# Review of a minibinder against an anaerobic benzoate catabolism regulator

The target was the anaerobic benzoate catabolism transcriptional regulator from Posidoniimonas corsicana.

Target sequence: MMTTFDHQAFDARLGEQLRLARKKRGITKSGLAAGLQLPLTARQLEQIERGDASLSAVHLVQIVQRLDLPLALLLGRVLLDARLDESELAEAWQRLDGPARSRLRRLVCHVADGDAIESA

Starting binder: PSPRTRRLLREAPRALARLTRAAQDTDREIERVRSGESTQAALQRAMRVVDKRLYEYVGVLAELLS

The predicted pose of the binder on its target:
């Protein structure tokens, strides 16, 4: 079953995951936004994190590089059940033995940069 | 694994590699624009390739999860 991407739902989940990752690392919106190779304003980043604006693919790649966040792990979290909270998602990643999650984990470990996608 | 799953597992690394290359090309294009060796139009074209490759990769992952 191939589903059409709901870009609004994808943008909202992506923004939320980026916000959580940024906050966990203690980086301010203005610090992250100004530090990108193609800078954003803090307001633009805020809108992206809330799902109120779309993030370009270039900015996504620059953000995950600056946050040292594996792109495949981020996308896996975005594509899993949107009803999971951060704690449940983190626990689910540690226990990736469900059929869909196991396929994703194997894919991500095999595909990403050829090495472990989990960093400490 | 099914033939569909085997195809997607082969496609995923290719899609990620294409995305990675497009992002690297865009980084180089940014530098070339800053040095006056390229144009904003060329940079915008490179950025559109990154968009295309991202959605291709996301589509493969979404299909594997479905």
């Amino acid at each position: 079953m191939m589903t059409t991407f709901d870009h609004q739902a994808f943008d909202a989940r992506l923004g939320e995951q980026l916000r959580l990752a940024r906050k966990k690392r203690g980086i301010t919106k203005s610090g992250l936004a100004a530090g990108l190779q193609l800078p954003l304003t803090a307001r633009q980043l805020e809108q992206i994190e809330r799902g109120d604006a779309s993030l370009s693919a270039v900015h996504l790649v620059q953000i995950v590089q600056r946050l040292d966040l594996p792109l495949a792990l981020l996308l896996g979290r975005v594509l899993l059940d949107a009803r999971l909270d951060e704690s449940e998602l983190a626990e689910a990643w540690q226990r990736l033995d469900g059929p869909a999650r196991s396929r994703l984990r194997r894919l991500v470990c095999h595909v990403a940069d050829g090495d472990a996608i989990e960093s400490a | 694994p099914s033939p569909r799953t085997r195809r997607l597992l082969r496609e995923a690394p290719r899609a990620l590699a294409r995305l990675t290359r497009a992002a690297q090309d865009t980084d180089r294009e940014i530098e070339r624009v800053r040095s006056g060796e390229s144009t904003q139009a060329a940079l915008q074209r490179a950025m559109r390739v990154v968009d295309k490759r991202l959605y291709e990769y996301v589509g493969v992952l979404a299909e594997l999860l479905s």

All structures and binding outcomes described here were computed, and none was measured.

## Step 1: Leu16 to Gln and Ala62 to Gln

The binder with Gln16 and Gln62 was predicted to bind more strongly than its parent, the starting design, and became the new parent. A reliable pose appeared where there had been none. Binder Gln62 packed against target Leu79, while binder Gln16 only grazed target Ala72. Either substitution could have been responsible.

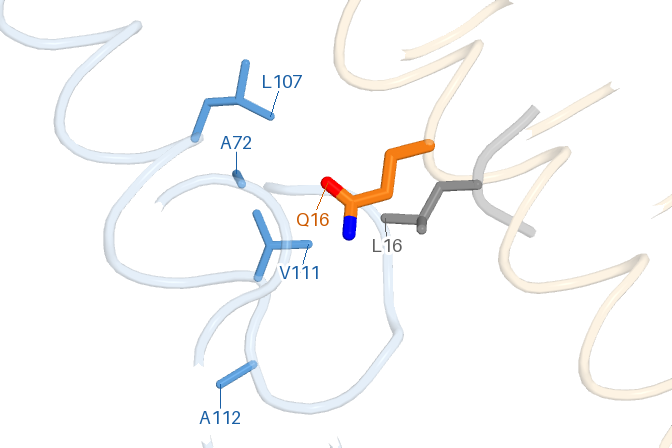
Leu16 to Gln, with the old side chain gray, the new one orange, and target Ala72, Leu107, Val111 and Ala112 blue. Dashes in these pictures mark polar contacts in a single prediction; the description keeps to bonds found in a majority of the models.

## Step 2: Pro13 to Phe and Tyr57 to Leu

With Phe13 and Leu57, predicted binding deteriorated sharply, and the parent was kept. Binder Tyr57 had rested on target Leu71 and Leu75, whereas Pro13 had merely brushed target Leu107 and Ala120. The variant could not be placed reliably, perhaps because leucine covered that nonpolar patch less well than a ring.

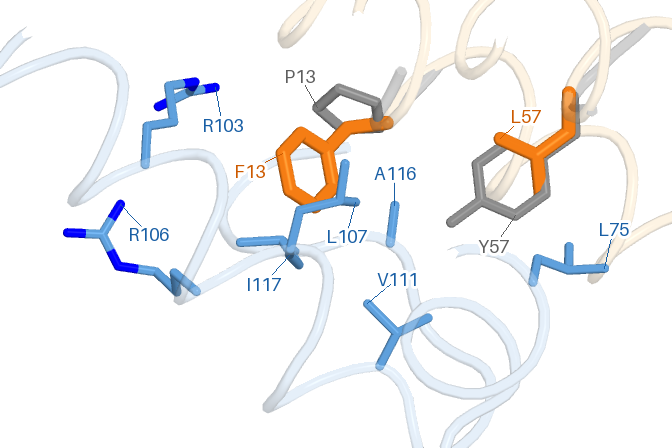
Pro13 to Phe and Tyr57 to Leu, overlaid on the parent's pose near target Leu75 and Leu107.

## Step 3: Thr26 to Pro and Arg34 to Ala

The modelled interface with Pro26 and Ala34 was far worse than the parent's, and both were dropped. Binder Thr26 had contacted target Val58, and Arg34 had hydrogen-bonded to the backbone of target Gln37. No clear pose remained. Alanine cannot make that side-chain bond, and proline may have disrupted the first helix.

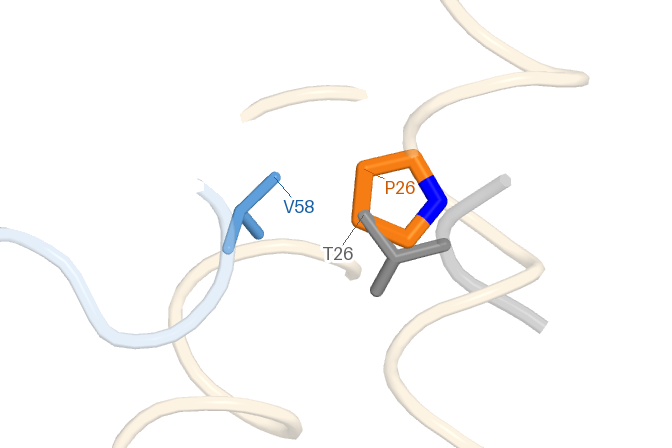
Thr26 to Pro beside target Val58.

## Step 4: Met47 to Arg and Leu54 to Phe

Arg47 and Phe54 together improved predicted binding over the parent and were carried forward. Binder Arg47 kept methionine's contacts with target Leu38 and Val58, plausibly through its long aliphatic stem. Binder Phe54 retained leucine's contacts with target Ala57 and Leu60 and added Phe10 and Leu75. The ring may have filled this hydrophobic surface better, although its effect was not isolated.

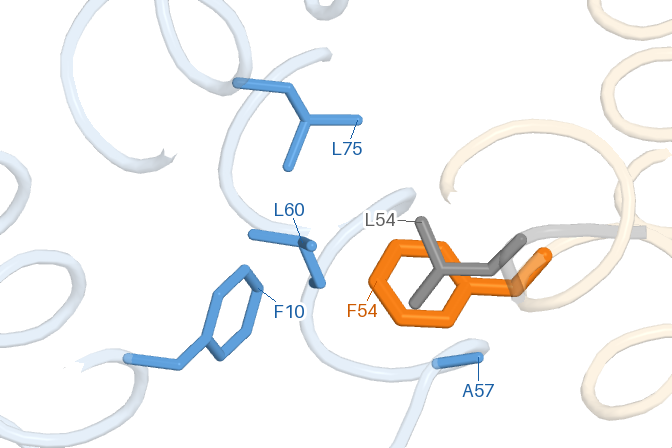
Leu54 to Phe among target Phe10, Ala57, Leu60 and Leu75.

## Step 5: Asp51 to Glu and Phe54 to Val

The Glu51 and Val54 variant was a much weaker predicted binder than the parent and was set aside. Its placement was uncertain. Binder Asp51 had only skimmed target Ala57, whereas Phe54 had spanned target Phe10, Ala57, Leu60 and Leu75. Valine probably lacked that reach, though glutamate may also have hurt.

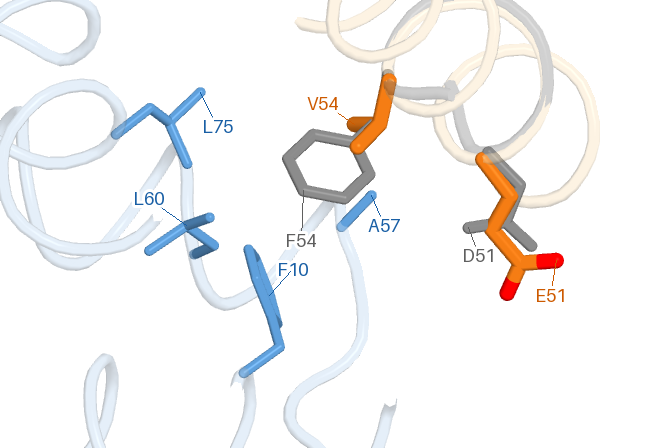
Phe54 to Val and Asp51 to Glu, overlaid on the parent's pose near target Phe10, Ala57, Leu60 and Leu75.

## Step 6: Arg34 to Leu and Glu63 to Trp

For Leu34 and Trp63, computed binding fell far below that of the parent, which stayed. No dependable pose emerged. Leucine could not replace the hydrogen bond from binder Arg34 to the target Gln37 backbone. Binder Glu63 had made no consistent contact, leaving tryptophan's role unexplained.

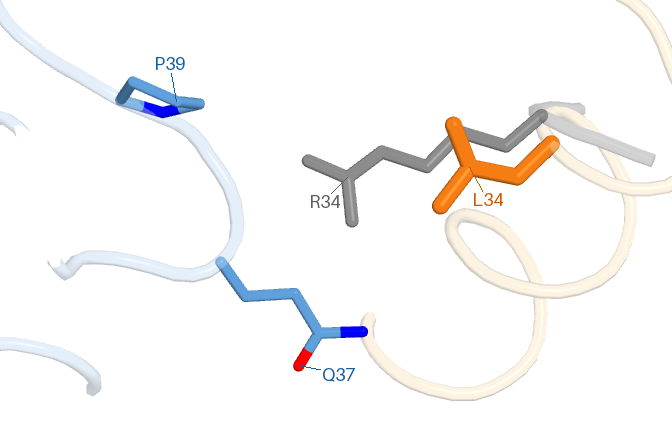
Arg34 to Leu, overlaid on the parent's pose beside target Gln37 and Pro39.

## Step 7: Arg47 to Val and Gln62 to Val

The predicted interface with Val47 and Val62 was much poorer than the parent's, and neither was retained. Binder Arg47 had lain against target Leu38 and Val58, and binder Gln62 against target Phe5 and Leu79. Valine is short and less suited to helices, which may explain why the variant found no settled pose.

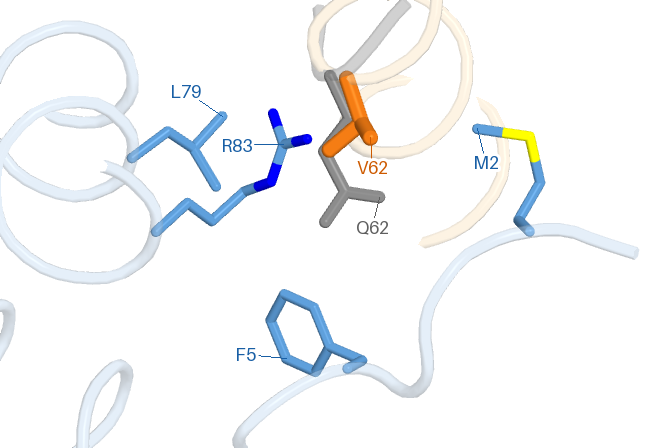
Gln62 to Val, overlaid on the parent's pose near target Phe5 and Leu79.

## Step 8: Gln16 to Trp and Asp27 to Thr

Trp16 and Thr27 greatly weakened predicted binding versus the parent and were discarded. Binder Gln16 had no lasting contact in the parent, but Asp27 had engaged target Gln37 through packing and a backbone hydrogen bond. The pose became unreliable, possibly because branched threonine disturbed this polar site or tryptophan was too bulky.

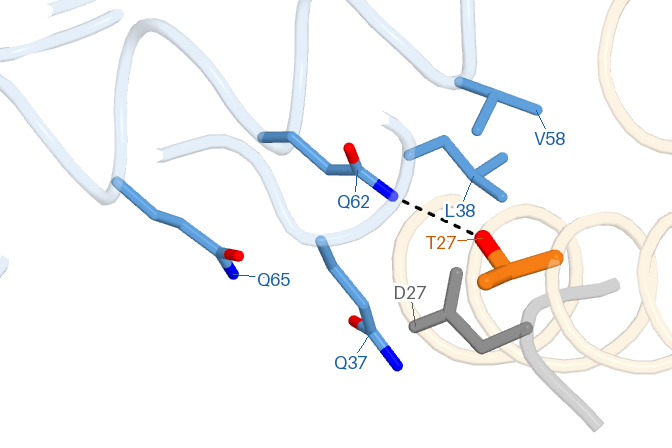
Asp27 to Thr near target Gln37, Val58 and Gln62.

## Step 9: Asp27 to Met and Gln62 to His

The Met27 and His62 variant was predicted to bind more weakly, so the parent stood. Binder Met27 packed against target Gln37 and Gln62 but lost the backbone hydrogen bond to Gln37. Binder His62 kept target Phe5 and lost Leu79, and binder Val50 parted from target Val58. The new packing apparently did not offset these losses.

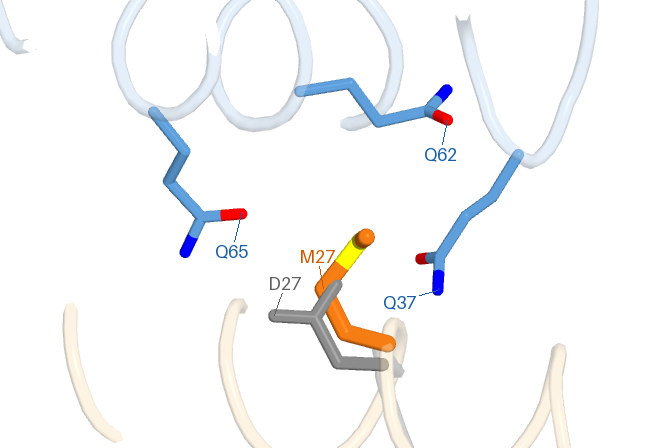
Asp27 to Met near target Gln37, Gln62 and Gln65, with the parent overlaid on the variant's pose.

## Step 10: Phe54 to Tyr and Leu65 to Phe

With Tyr54 and Phe65, predicted binding improved, and this variant became the parent. Binder Tyr54 held on to target Ala57, Leu60 and Leu75 but gave up Phe10. Binder Phe65 kept target Leu79 and Leu80 and added Gly76, where the absence of a side chain may have left room for a flat ring. The two contributions were not separated.

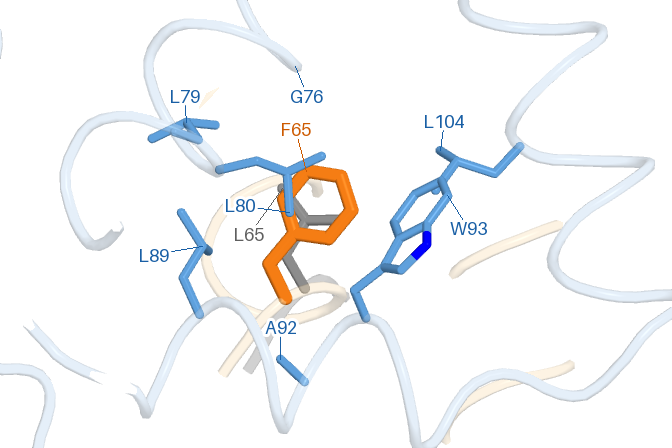
Leu65 to Phe near target Gly76, Leu79, Leu80 and Trp93.

## Step 11: Arg47 to Met and Tyr57 to Phe

The computed interface with Met47 and Phe57 was worse than that of the parent, which was kept. Binder Met47 still met target Leu38 and Val58, and Phe57 added target Ala72 to Leu71 and Leu75, so local packing did not explain the decline. Elsewhere, a hydrogen bond from binder Asp27 to target Gln62 disappeared, which may have contributed.

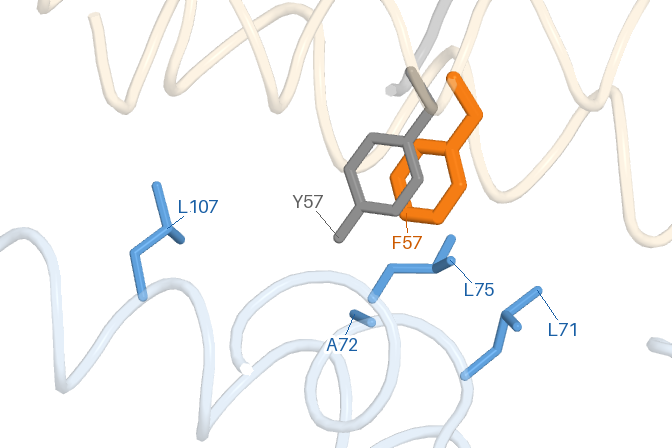
Tyr57 to Phe near target Leu71, Ala72 and Leu75.

## Step 12: Asp27 to Asn and Tyr54 to Phe

Asn27 and Phe54 reduced predicted binding versus the parent and were not adopted. Binder Asn27 kept aspartate's contacts and added a hydrogen bond to target Gln37, while Phe54 regained target Phe10. Binder Val58 picked up target Leu79, but binder Phe65 lost it, and binder Ile30 lost target Gln37. These mixed changes offered no clear explanation.

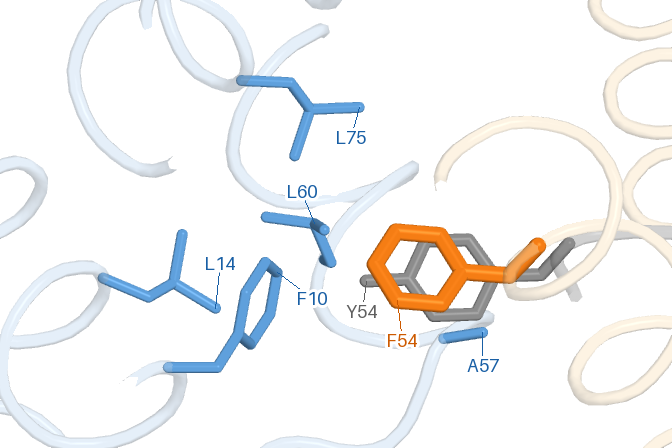
Tyr54 to Phe among target Phe10, Ala57, Leu60 and Leu75.

## Step 13: Asp27 to Asn and Phe65 to Leu

The Asn27 and Leu65 variant was a far weaker predicted binder than the parent and was dropped. Binder Asn27 again added a bond to target Gln37. Binder Leu65 kept target Leu79 and Leu80 but lost Gly76, and the pose shifted, with binder Leu61 and Leu65 both meeting target Trp93. The ring may have helped position this end of the helix.

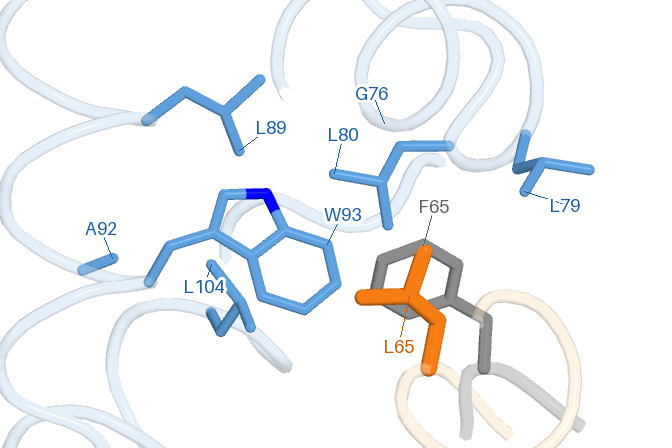
Phe65 to Leu near target Gly76, Leu79, Leu80 and Trp93.

## Step 14: Pro13 to Thr and Thr26 to Asp

With Thr13 and Asp26, modelled binding deteriorated severely, leaving the parent in place. Binder Pro13 and Thr26 had made only glancing contacts with target Leu107 and Val58, respectively. These did not account for the loss of a reliable pose, though a charge beside nonpolar valine could have been costly.

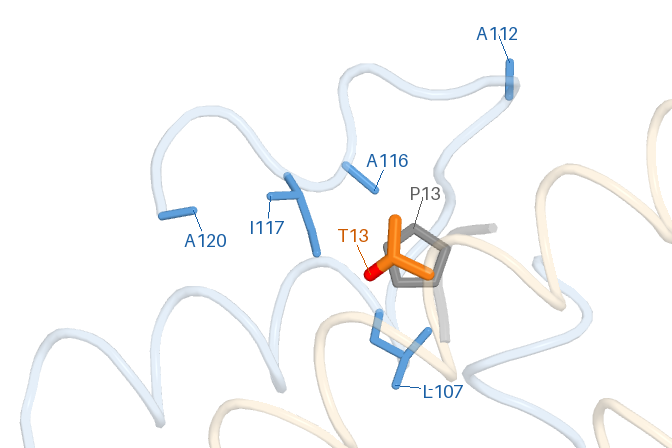
Pro13 to Thr near target Leu107, Ala116 and Ala120.

## Step 15: Asp51 to Glu and Leu61 to Gln

The predicted interface with Glu51 and Gln61 was far worse than the parent's, and both were discarded. The binder had no well-defined placement. Its Leu61 had packed against target Leu75 and Leu79, probably poor partners for a polar amide. Binder Asp51 had little contact, but Glu51 also appeared in step 5 and could have contributed both times.

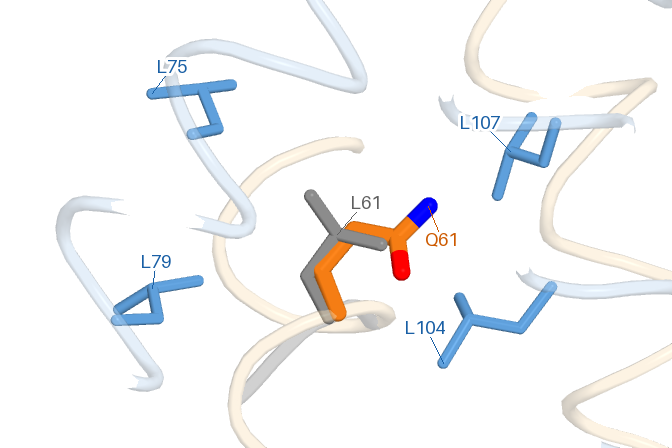
Leu61 to Gln, overlaid on the parent's pose near target Leu75 and Leu79.

## Step 16: Arg47 to Met and Phe65 to Leu

Restoring Met47 and Leu65 sharply lowered predicted binding, and the parent remained. Binder Arg47 had contacted target Leu38 and Val58, and Phe65 had covered target Gly76, Leu79 and Leu80. Both restored residues had been compatible with a defined pose earlier, so its absence here suggested a dependence on the surrounding sequence.

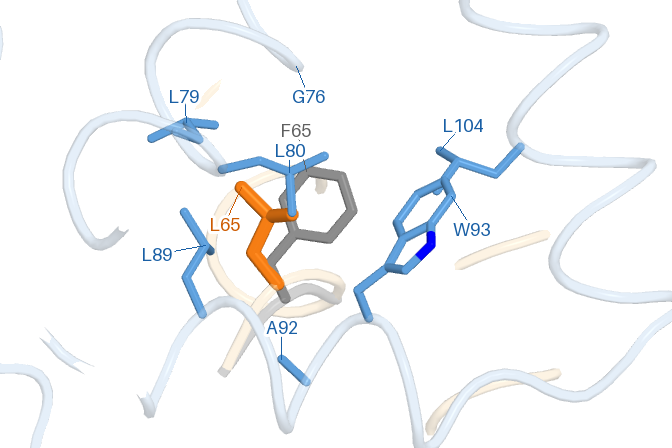
Phe65 to Leu, overlaid on the parent's pose near target Gly76, Leu79 and Leu80.

## Step 17: Pro1 to Gly and Arg34 to Phe

The Gly1 and Phe34 variant was predicted to bind less well than the parent and was not kept. Binder Gly1 lost proline's faint contact with target Asp97. Binder Phe34 only brushed target Gln37, whose backbone arginine had hydrogen-bonded. Losing that bond seemed the likelier cause.

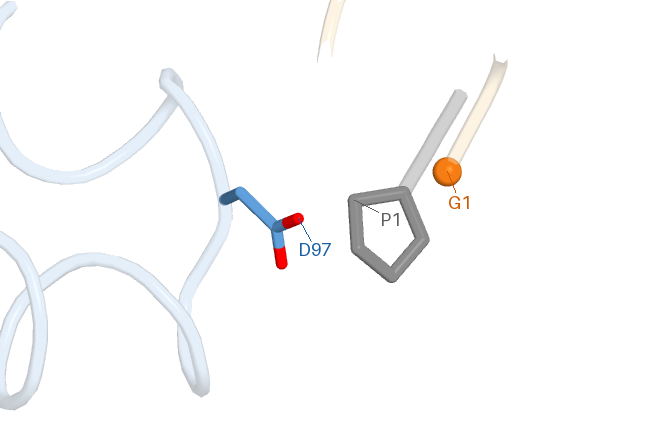
Pro1 to Gly near target Asp97.

## Step 18: Thr26 to Val and Leu61 to Tyr

With Val26 and Tyr61, predicted binding fell steeply relative to the parent, which was retained. No trustworthy pose was found. Binder Thr26 had scarcely touched target Val58, while Leu61 had sat against target Leu75 and Leu79, where tyrosine may have been too large or too polar.

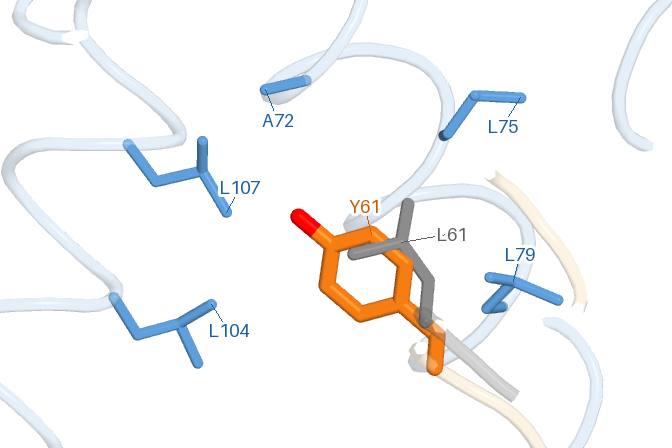
Leu61 to Tyr, overlaid on the parent's pose near target Leu75 and Leu79.

## The resulting design and the target's preferences

The best design came from step 10 and was predicted to bind far better than the start, with a confidently modelled interface. It carried Leu16 to Gln, Met47 to Arg, Leu54 to Tyr, Ala62 to Gln and Leu65 to Phe.

Final binder: PSPRTRRLLREAPRAQARLTRAAQDTDREIERVRSGESTQAALQRARRVVDKRYYEYVGVLQELFS

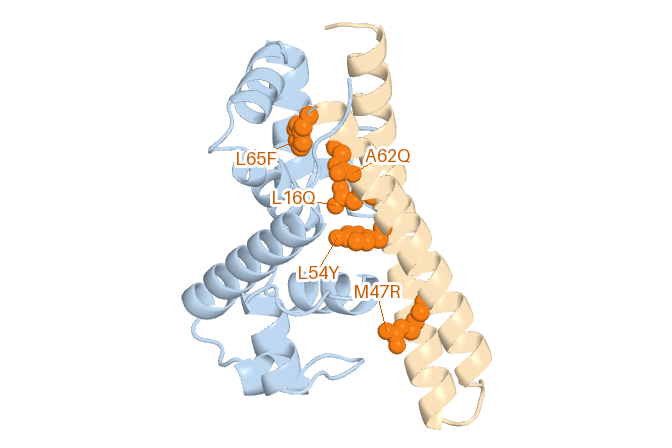
The final complex, with the target pale blue, the binder pale orange, and side chains that differ from the start as orange spheres.

Because substitutions came in pairs, preferences at single positions remained inferences. The predictions favored a largely aromatic face on the binder's second helix: Tyr54 against target Ala57, Leu60 and Leu75, Tyr57 against target Leu71 and Leu75, and Phe65 over target Gly76, Leu79 and Leu80. Between the rings, they favored aliphatic Leu61 against target Leu75 and Leu79. Long side chains with polar tips suited the margins, with binder Arg47 on target Leu38 and Val58 and binder Gln62 on target Phe5 and Leu79.

On the first helix, the predictions favored hydrogen-bonding partners for the target's Gln37 loop, supplied by binder Asp27, Glu31 and Arg34, with Asp27 also bonding to target Gln62. Nonpolar residues accompanied them, with binder Leu9 on target Ala100, binder Leu19 and Ala23 on target Val61, and binder Ile30 on target Gln37 and Leu38.

The predictions disfavored pairs that replaced binder Asp27 or Arg34, exchanged the rings for smaller aliphatic residues, or put glutamine or tyrosine at binder position 61. Pairs placing valine at binder positions 47 and 62, glutamate at 51, or any tested replacement at 13 or 26 also fared poorly. An added contact or hydrogen bond was not by itself a dependable sign of stronger predicted binding.